# Mutations in a minibinder against a glutamine N5-methyltransferase

The target was the glutamine N5-methyltransferase of Bifidobacterium.

Target sequence: MAEIMTIKLGGRTNFVEEIPYGGGAKRSQYGWEEGMTEDQCWEAAQGWWRLEPGRAIRAKLALVLNNDSEVVAIGRIEGVVKGEDRLWLLGKQDATGYEQWLHKHVNRNRSQNPIAYFDEKRFVKPEDVTAETADIIIDDAKN

Starting binder sequence: MSKEFFDRLMKIVSKLAKKGIEVMIFYNKEKSSFKVVVIKDGKKNKKYFDDPDELLKYLESLL

The two are predicted to dock like this:
Amino acid sequence: MAEIMTIKLGGRTNFVEEIPYGGGAKRSQYGWEEGMTEDQCWEAAQGWWRLEPGRAIRAKLALVLNNDSEVVAIGRIEGVVKGEDRLWLLGKQDATGYEQWLHKHVNRNRSQNPIAYFDEKRFVKPEDVTAETADIIIDDAKN
Amino acid sequence: MSKEFFDRLMKIVSKLAKKGIEVMIFYNKEKSSFKVVVIKDGKKNKKYFDDPDELLKYLESLL
């Protein structure tokens, strides 16, 4: 079963902080704001998350969502680096084959957790996306 | 981990991914050590390193 990870970014914050997995690696900002490139959105989404490493690395795609749940980048997870508690996703921004999902919405339910996984089968296939398609996730729950 | 280590790691991992090899790295802060799990064809291989340069050499050897 293939799963798609979604990563919802909060508002943009410009801080220098050490990455929890150790070393001196730092980033100067995280979160989303209008005008960010897809590469910047992916970089903002790479960490720091409390995730199970095996599940994360098995995800087919990672969809980066802004605060309105709009897809602002699509990433491919190639590995992970985990510190004591949180991990950083190793990978690349790469929307190949899924460009039609960019700027569409993923209507995630209520969760406070920025990370959610969904069965791939719940998504509208890229070739089935039209100008009228606003939300690319089909069904959240049964009646 | 330094910025230089992270940059080198990302390059190697990307090349490994093209060969169907996935990498999980677990850093133990108290021991200053790394557990590296390499996954290929559903099989896991686990190795431990104290020296980040030895970790990178190991991953490069898989290319």
């Amino acid at each position: 079963m293939a799963e798609i990870m979604t990563i919802k970014l909060g508002g943009r914050t410009n801080f220098v902080e050490e990455i929890p997995y150790g070393g001196g690696a730092k980033r100067s900002q995280y979160g989303w704001e209008e005008g960010m490139t897809e590469d910047q959105c992916w970089e903002a989404a790479q960490g720091w998350w409390r995730l199970e490493p095996g599940r994360a690395i098995r995800a087919k795609l990672a969809l980066v969502l802004n605060n309105d749940s709009e897809v602002v980048a699509i990433g491919r997870i190639e590995g992970v680096v985990k510190g004591e508690d949180r991990l950083w996703l190793l990978g690349k921004q790469d929307a190949t084959g899924y460009e039609q999902w960019l700027h569409k919405h993923v209507n995630r339910n209520r969760s406070q957790n920025p990370i959610a996984y969904f069965d791939e089968k719940r998504f509208v296939k890229p070739e089935d996306v039209t100008a009228e398609t606003a939300d690319i996730i089909i069904d959240d729950a049964k009646n | 981990m330094s910025k230089e280590f992270f940059d080198r790691l990302m390059k190697i991992v990307s090349k490994l991914a093209k060969k169907g090899i996935e990498v999980m790295i677990f850093y133990n802060k108290e021991k200053s050590s790394f557990k590296v799990v390499v996954i290929k064809d559903g099989k896991k291989n686990k190795k431990y390193f104290d020296d980040p340069d030895e970790l990178l050499k190991y991953l490069e050897s898989l290319l």

All structures and binding effects described here were computed, not measured.

## 1. M1L

The mutation M1L decreased predicted affinity. In the binder's N-terminal loop, M1 had rested against target Y21 and made a backbone hydrogen bond with target G24. The mutant could not be placed reliably, so its contacts were unknown, but branched leucine may have fitted less well than flexible methionine. M1 was retained.

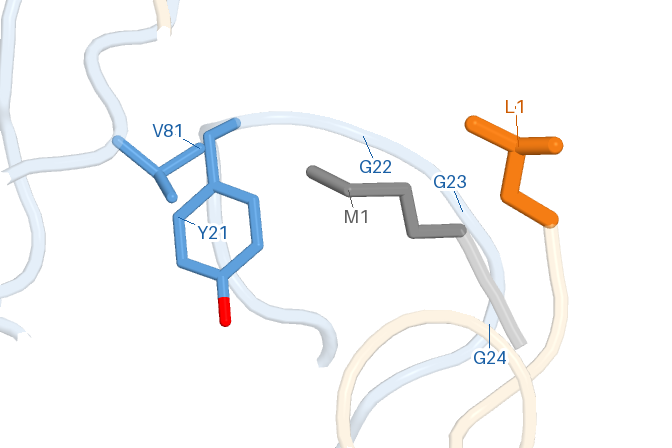
M1L laid onto the earlier design's pose near target Y21 and G24, with the old side chain gray, the new one orange and target residues blue. Dashes in these pictures mark polar contacts in a single prediction; the text goes by what most predictions agree on, which may be fewer bonds.

## 2. I25V

Predicted affinity decreased with I25V. In the binder's first strand, I25 had formed backbone hydrogen bonds with target V80 and K82 while its side chain met target V81. Valine is only one carbon smaller, yet the mutant gave no dependable pose, leaving the cause unclear. The starting design remained the best design so far.

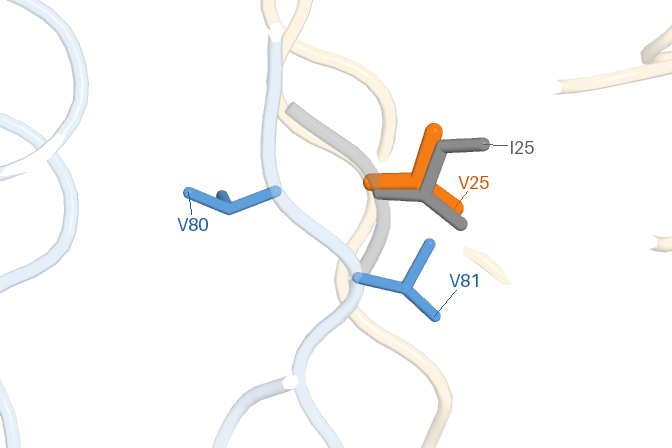
I25V beside target V80 and V81.

## 3. E22L

E22L brought a large increase in predicted affinity. In the first strand, binder E22 had lain against target I57. Leucine kept that contact and also reached target E78, while binder M1 gained a contact with target V81. A nonpolar side chain probably suited I57 better, and it removed a negative charge from the neighborhood of E78. This mutant became the best design so far.

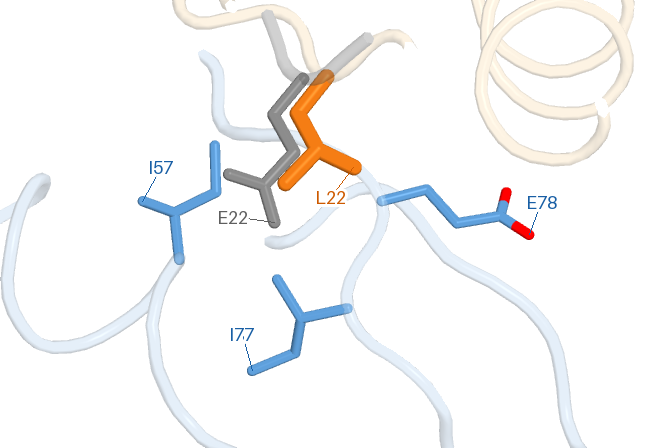
E22L with target I57, I77 and E78.

## 4. V13A

V13A left predicted affinity essentially unchanged. From the binder's first helix, valine had packed against target E78 and L90, which alanine only grazed. That packing apparently contributed little, and the mutation was not carried forward.

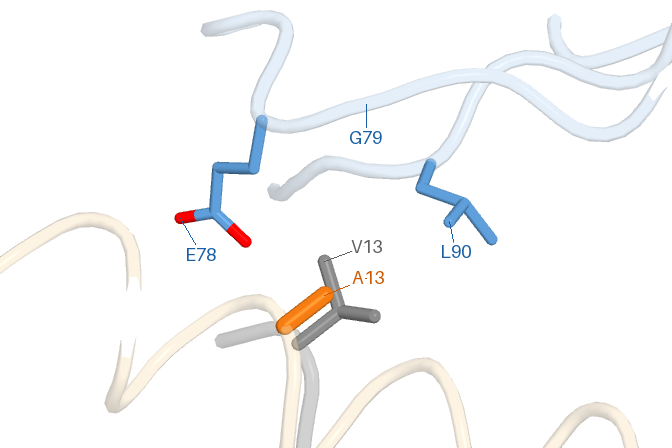
V13A near target E78, G79 and L90.

## 5. K3R

Predicted affinity held about level with K3R. Binder K3, early in the first helix, had made no lasting contact with the target, and arginine merely brushed target G24. Exchanging one positive side chain for another at the fringe seemed to matter little, and lysine stayed.

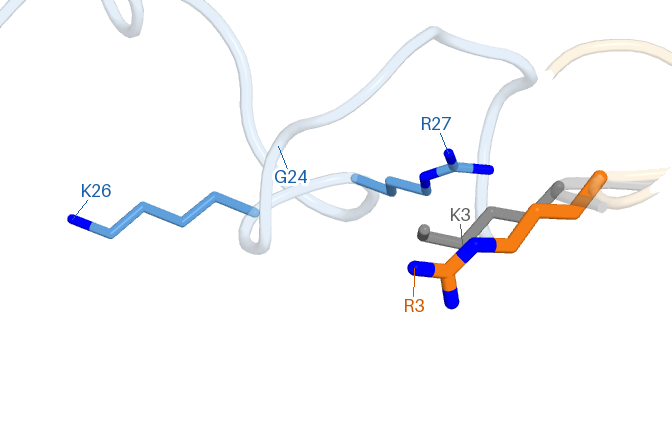
K3R with target G24, K26 and R27.

## 6. S2D

The S2D mutant showed no appreciable change in predicted affinity. Serine in the binder's N-terminal loop had no persistent partner on the target, and aspartate scarcely reached target G23. The added charge evidently found nothing to pair with, and it was not kept.

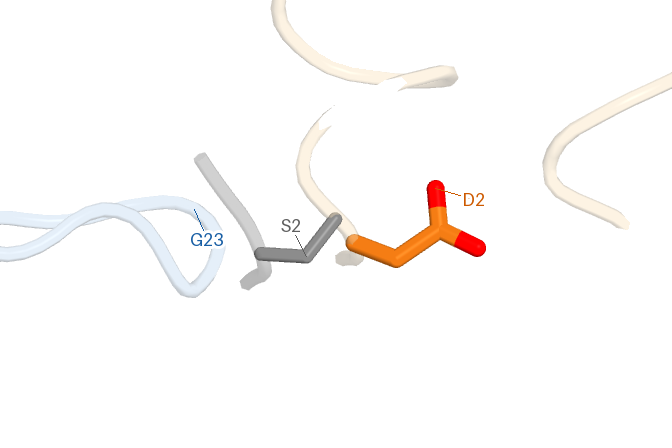
S2D beside target G23.

## 7. N28M

With N28M, predicted affinity stayed much the same. Although this position belonged to the binder's first strand, neither asparagine nor methionine engaged the target steadily, so the extra nonpolar surface presumably went unused. The best design so far still carried only E22L.

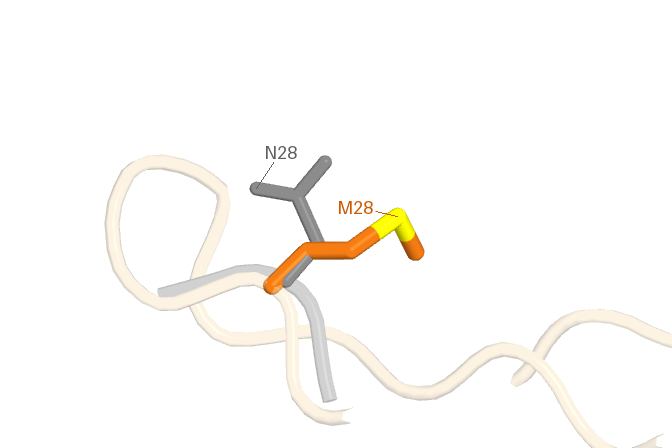
N28M, with no target residue near enough to be drawn.

## 8. S14H

S14H increased predicted affinity. Serine in the binder's first helix had only skimmed target E78 and K92, whereas histidine lay against both and hydrogen-bonded to E78. Its larger, polar ring probably spanned a gap that serine could not. Elsewhere, binder M1 gained a backbone hydrogen bond with target G22 and lost its contact with target V81. S14H joined E22L in the best design so far.

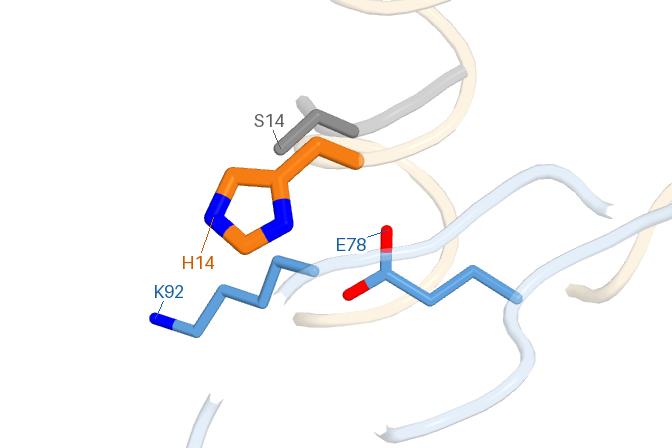
S14H with target E78 and K92.

## 9. I25V

Made in this new background, I25V had little effect on predicted affinity. Valine preserved both the backbone hydrogen bonds to target V80 and K82 and the contact with target V81. The same mutation had been costly in the starting design, which suggested that binder L22 and H14 now steadied the interface enough to tolerate it. I25 was kept.

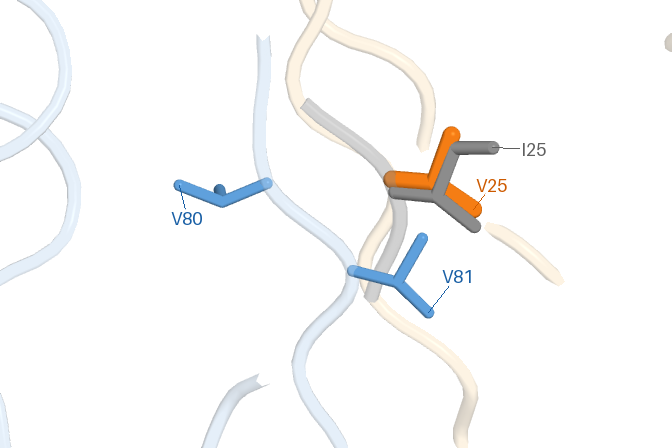
I25V next to target V80 and V81.

## 10. Y27V

An increase in predicted affinity followed Y27V, in the binder's first strand. Tyrosine had touched target Y21 in the starting design, but by this stage it made only a backbone hydrogen bond with target K82, which valine retained. Binder M1 lost its bond to target G22, and binder L9 lost its contact with target L90.

These contacts did not explain the gain, although the preference of β-branched valine for strands may have helped. Y27V was carried forward with E22L and S14H.

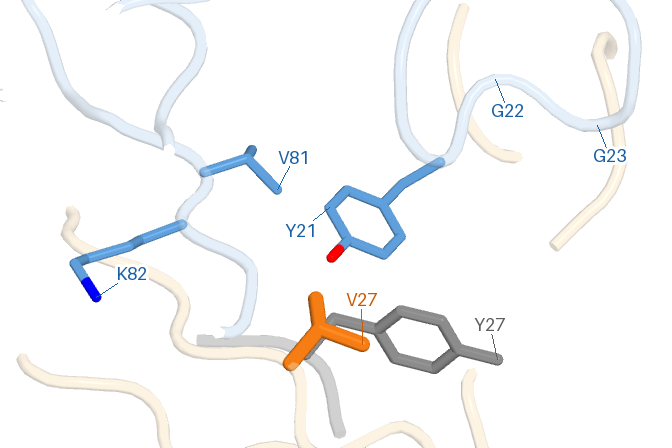
Y27V near target Y21, V81 and K82.

## 11. H14Q

Predicted affinity decreased in the H14Q mutant. Glutamine on the binder's helix still leaned on target E78, but it lacked histidine's hydrogen bond to that residue and its contact with target K92. Polarity alone therefore seemed insufficient, and the rigid ring may have been better shaped to meet both partners. H14 remained.

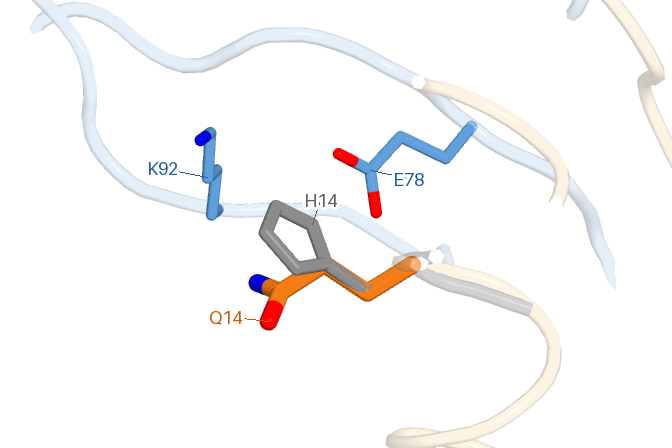
H14Q beside target E78 and K92.

## 12. I25V

I25V, now combined with the three retained mutations, left predicted affinity about where it was. The binder's backbone still bonded to target V80 and K82, and valine still met target V81, which binder F6 now touched as well. That added contact brought no evident benefit, and isoleucine stayed.

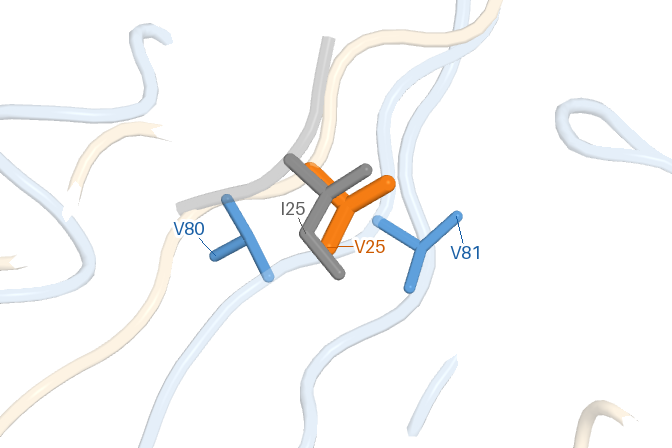
I25V with target V80 and V81.

## 13. V23Y

V23Y caused a large decrease in predicted affinity. Binder V23 had tied the first strand to the target through backbone hydrogen bonds with E78 and V80. No trustworthy pose emerged for the mutant, but a plausible reading was that the bulky ring could not fit where the two backbones met. The mutation was discarded.

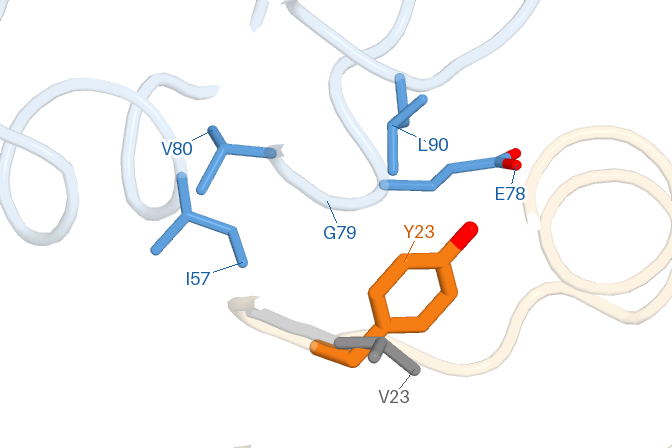
V23Y among target I57, E78, G79, V80 and L90.

## 14. H14D

Predicted affinity decreased sharply with H14D. Histidine's contacts with target E78 and K92 disappeared, and the binder shifted to a pose in which aspartate formed a salt bridge with target K82. Binder V23 lost its backbone bond to target E78, while binder I25 and I39 parted from target V81 and I57, respectively. Repulsion between aspartate and E78 probably drove the shift, for which the new salt bridge did not compensate. H14 was retained.

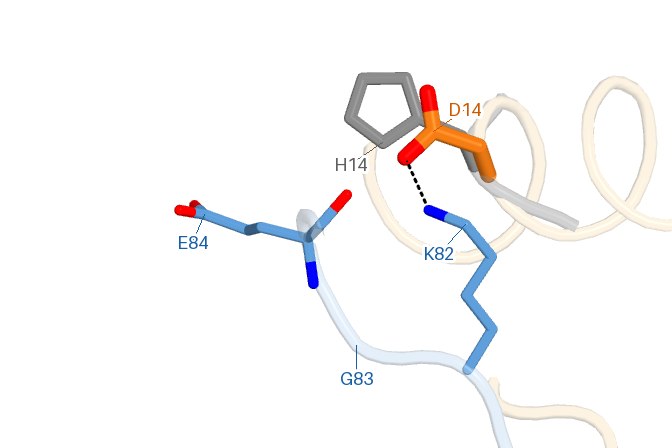
H14D near target K82, G83 and E84, with the old binder laid onto the new pose.

## 15. V23A

V23A made no real difference to predicted affinity. Alanine kept the backbone hydrogen bond with target V80 but not the one with target E78, and I39, in the binder's second strand, lost touch with target I57. Taken with V23Y, this suggested that the position tolerated a smaller side chain far more readily than a larger one. Valine stayed.

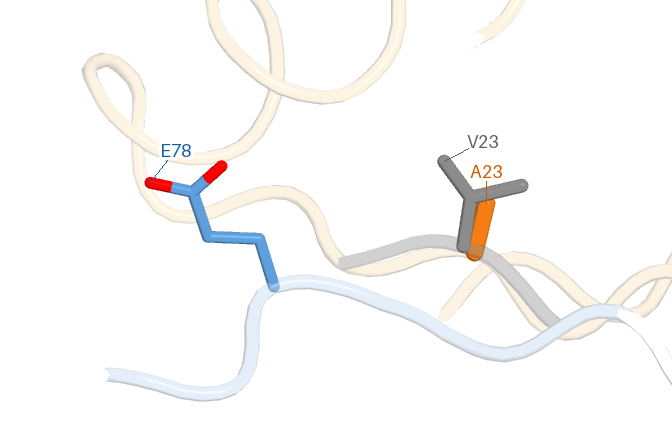
V23A beside target E78.

## 16. F26Q

F26Q greatly decreased predicted affinity. From the binder's first strand, phenylalanine had pressed against target P53 and K82. Glutamine kept the K82 contact and added a hydrogen bond to the backbone of target G83, but it lost P53. Aromatic rings pack well against proline, and the new polar bond was apparently a poor substitute. The mutation was not kept.

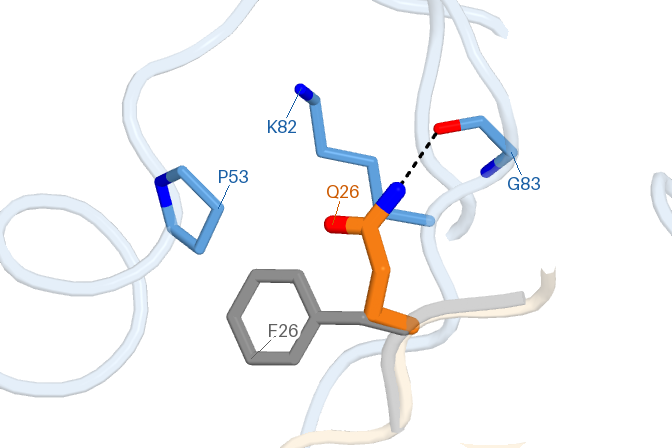
F26Q with target P53, K82 and G83.

## The final design

The best design overall carried E22L, S14H and Y27V. Its predicted affinity was far higher than that of the starting design, and its interface was modelled with confidence.

Final binder sequence: MSKEFFDRLMKIVHKLAKKGILVMIFVNKEKSSFKVVVIKDGKKNKKYFDDPDELLKYLESLL

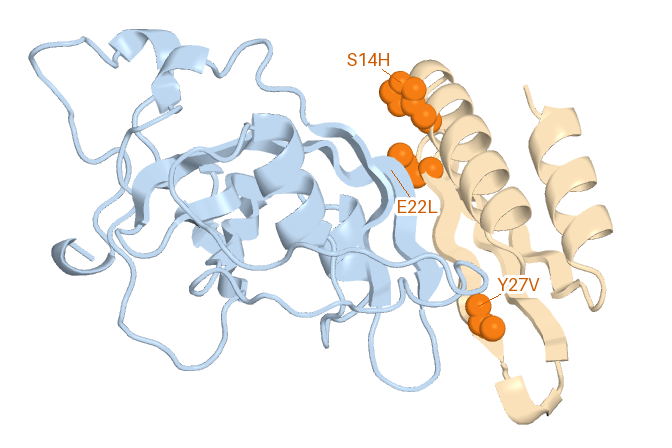
The whole final complex, with the target pale blue, the binder pale orange and the side chains changed by E22L, S14H and Y27V as orange spheres.

## What the target wanted from a binder

The predictions favored a binder strand paired with a target strand, through backbone hydrogen bonds from binder positions 23, 25 and 27 to target E78, V80 and K82. Compact nonpolar side chains suited these positions: valine or alanine at 23, isoleucine at 25 (with valine tolerated only in the improved designs), and valine over tyrosine at 27.

The alternating binder positions, 22, 24 and 26, covered a nonpolar patch around target P53 and I57. Here the predictions favored leucine over glutamate at 22 and aromatic phenylalanine over glutamine at 26, while M24 was never varied. On the binder's helix, they favored histidine at 14, which reached both target E78 and K92. The mutations tried at binder positions 2, 3, 13 and 28 made little difference, and methionine was preferred to leucine at position 1 in the starting design.

The predictions weighed most heavily against a bulky ring at binder position 23, a polar replacement for the ring at 26, and negative charge at 14 or 22, near target E78.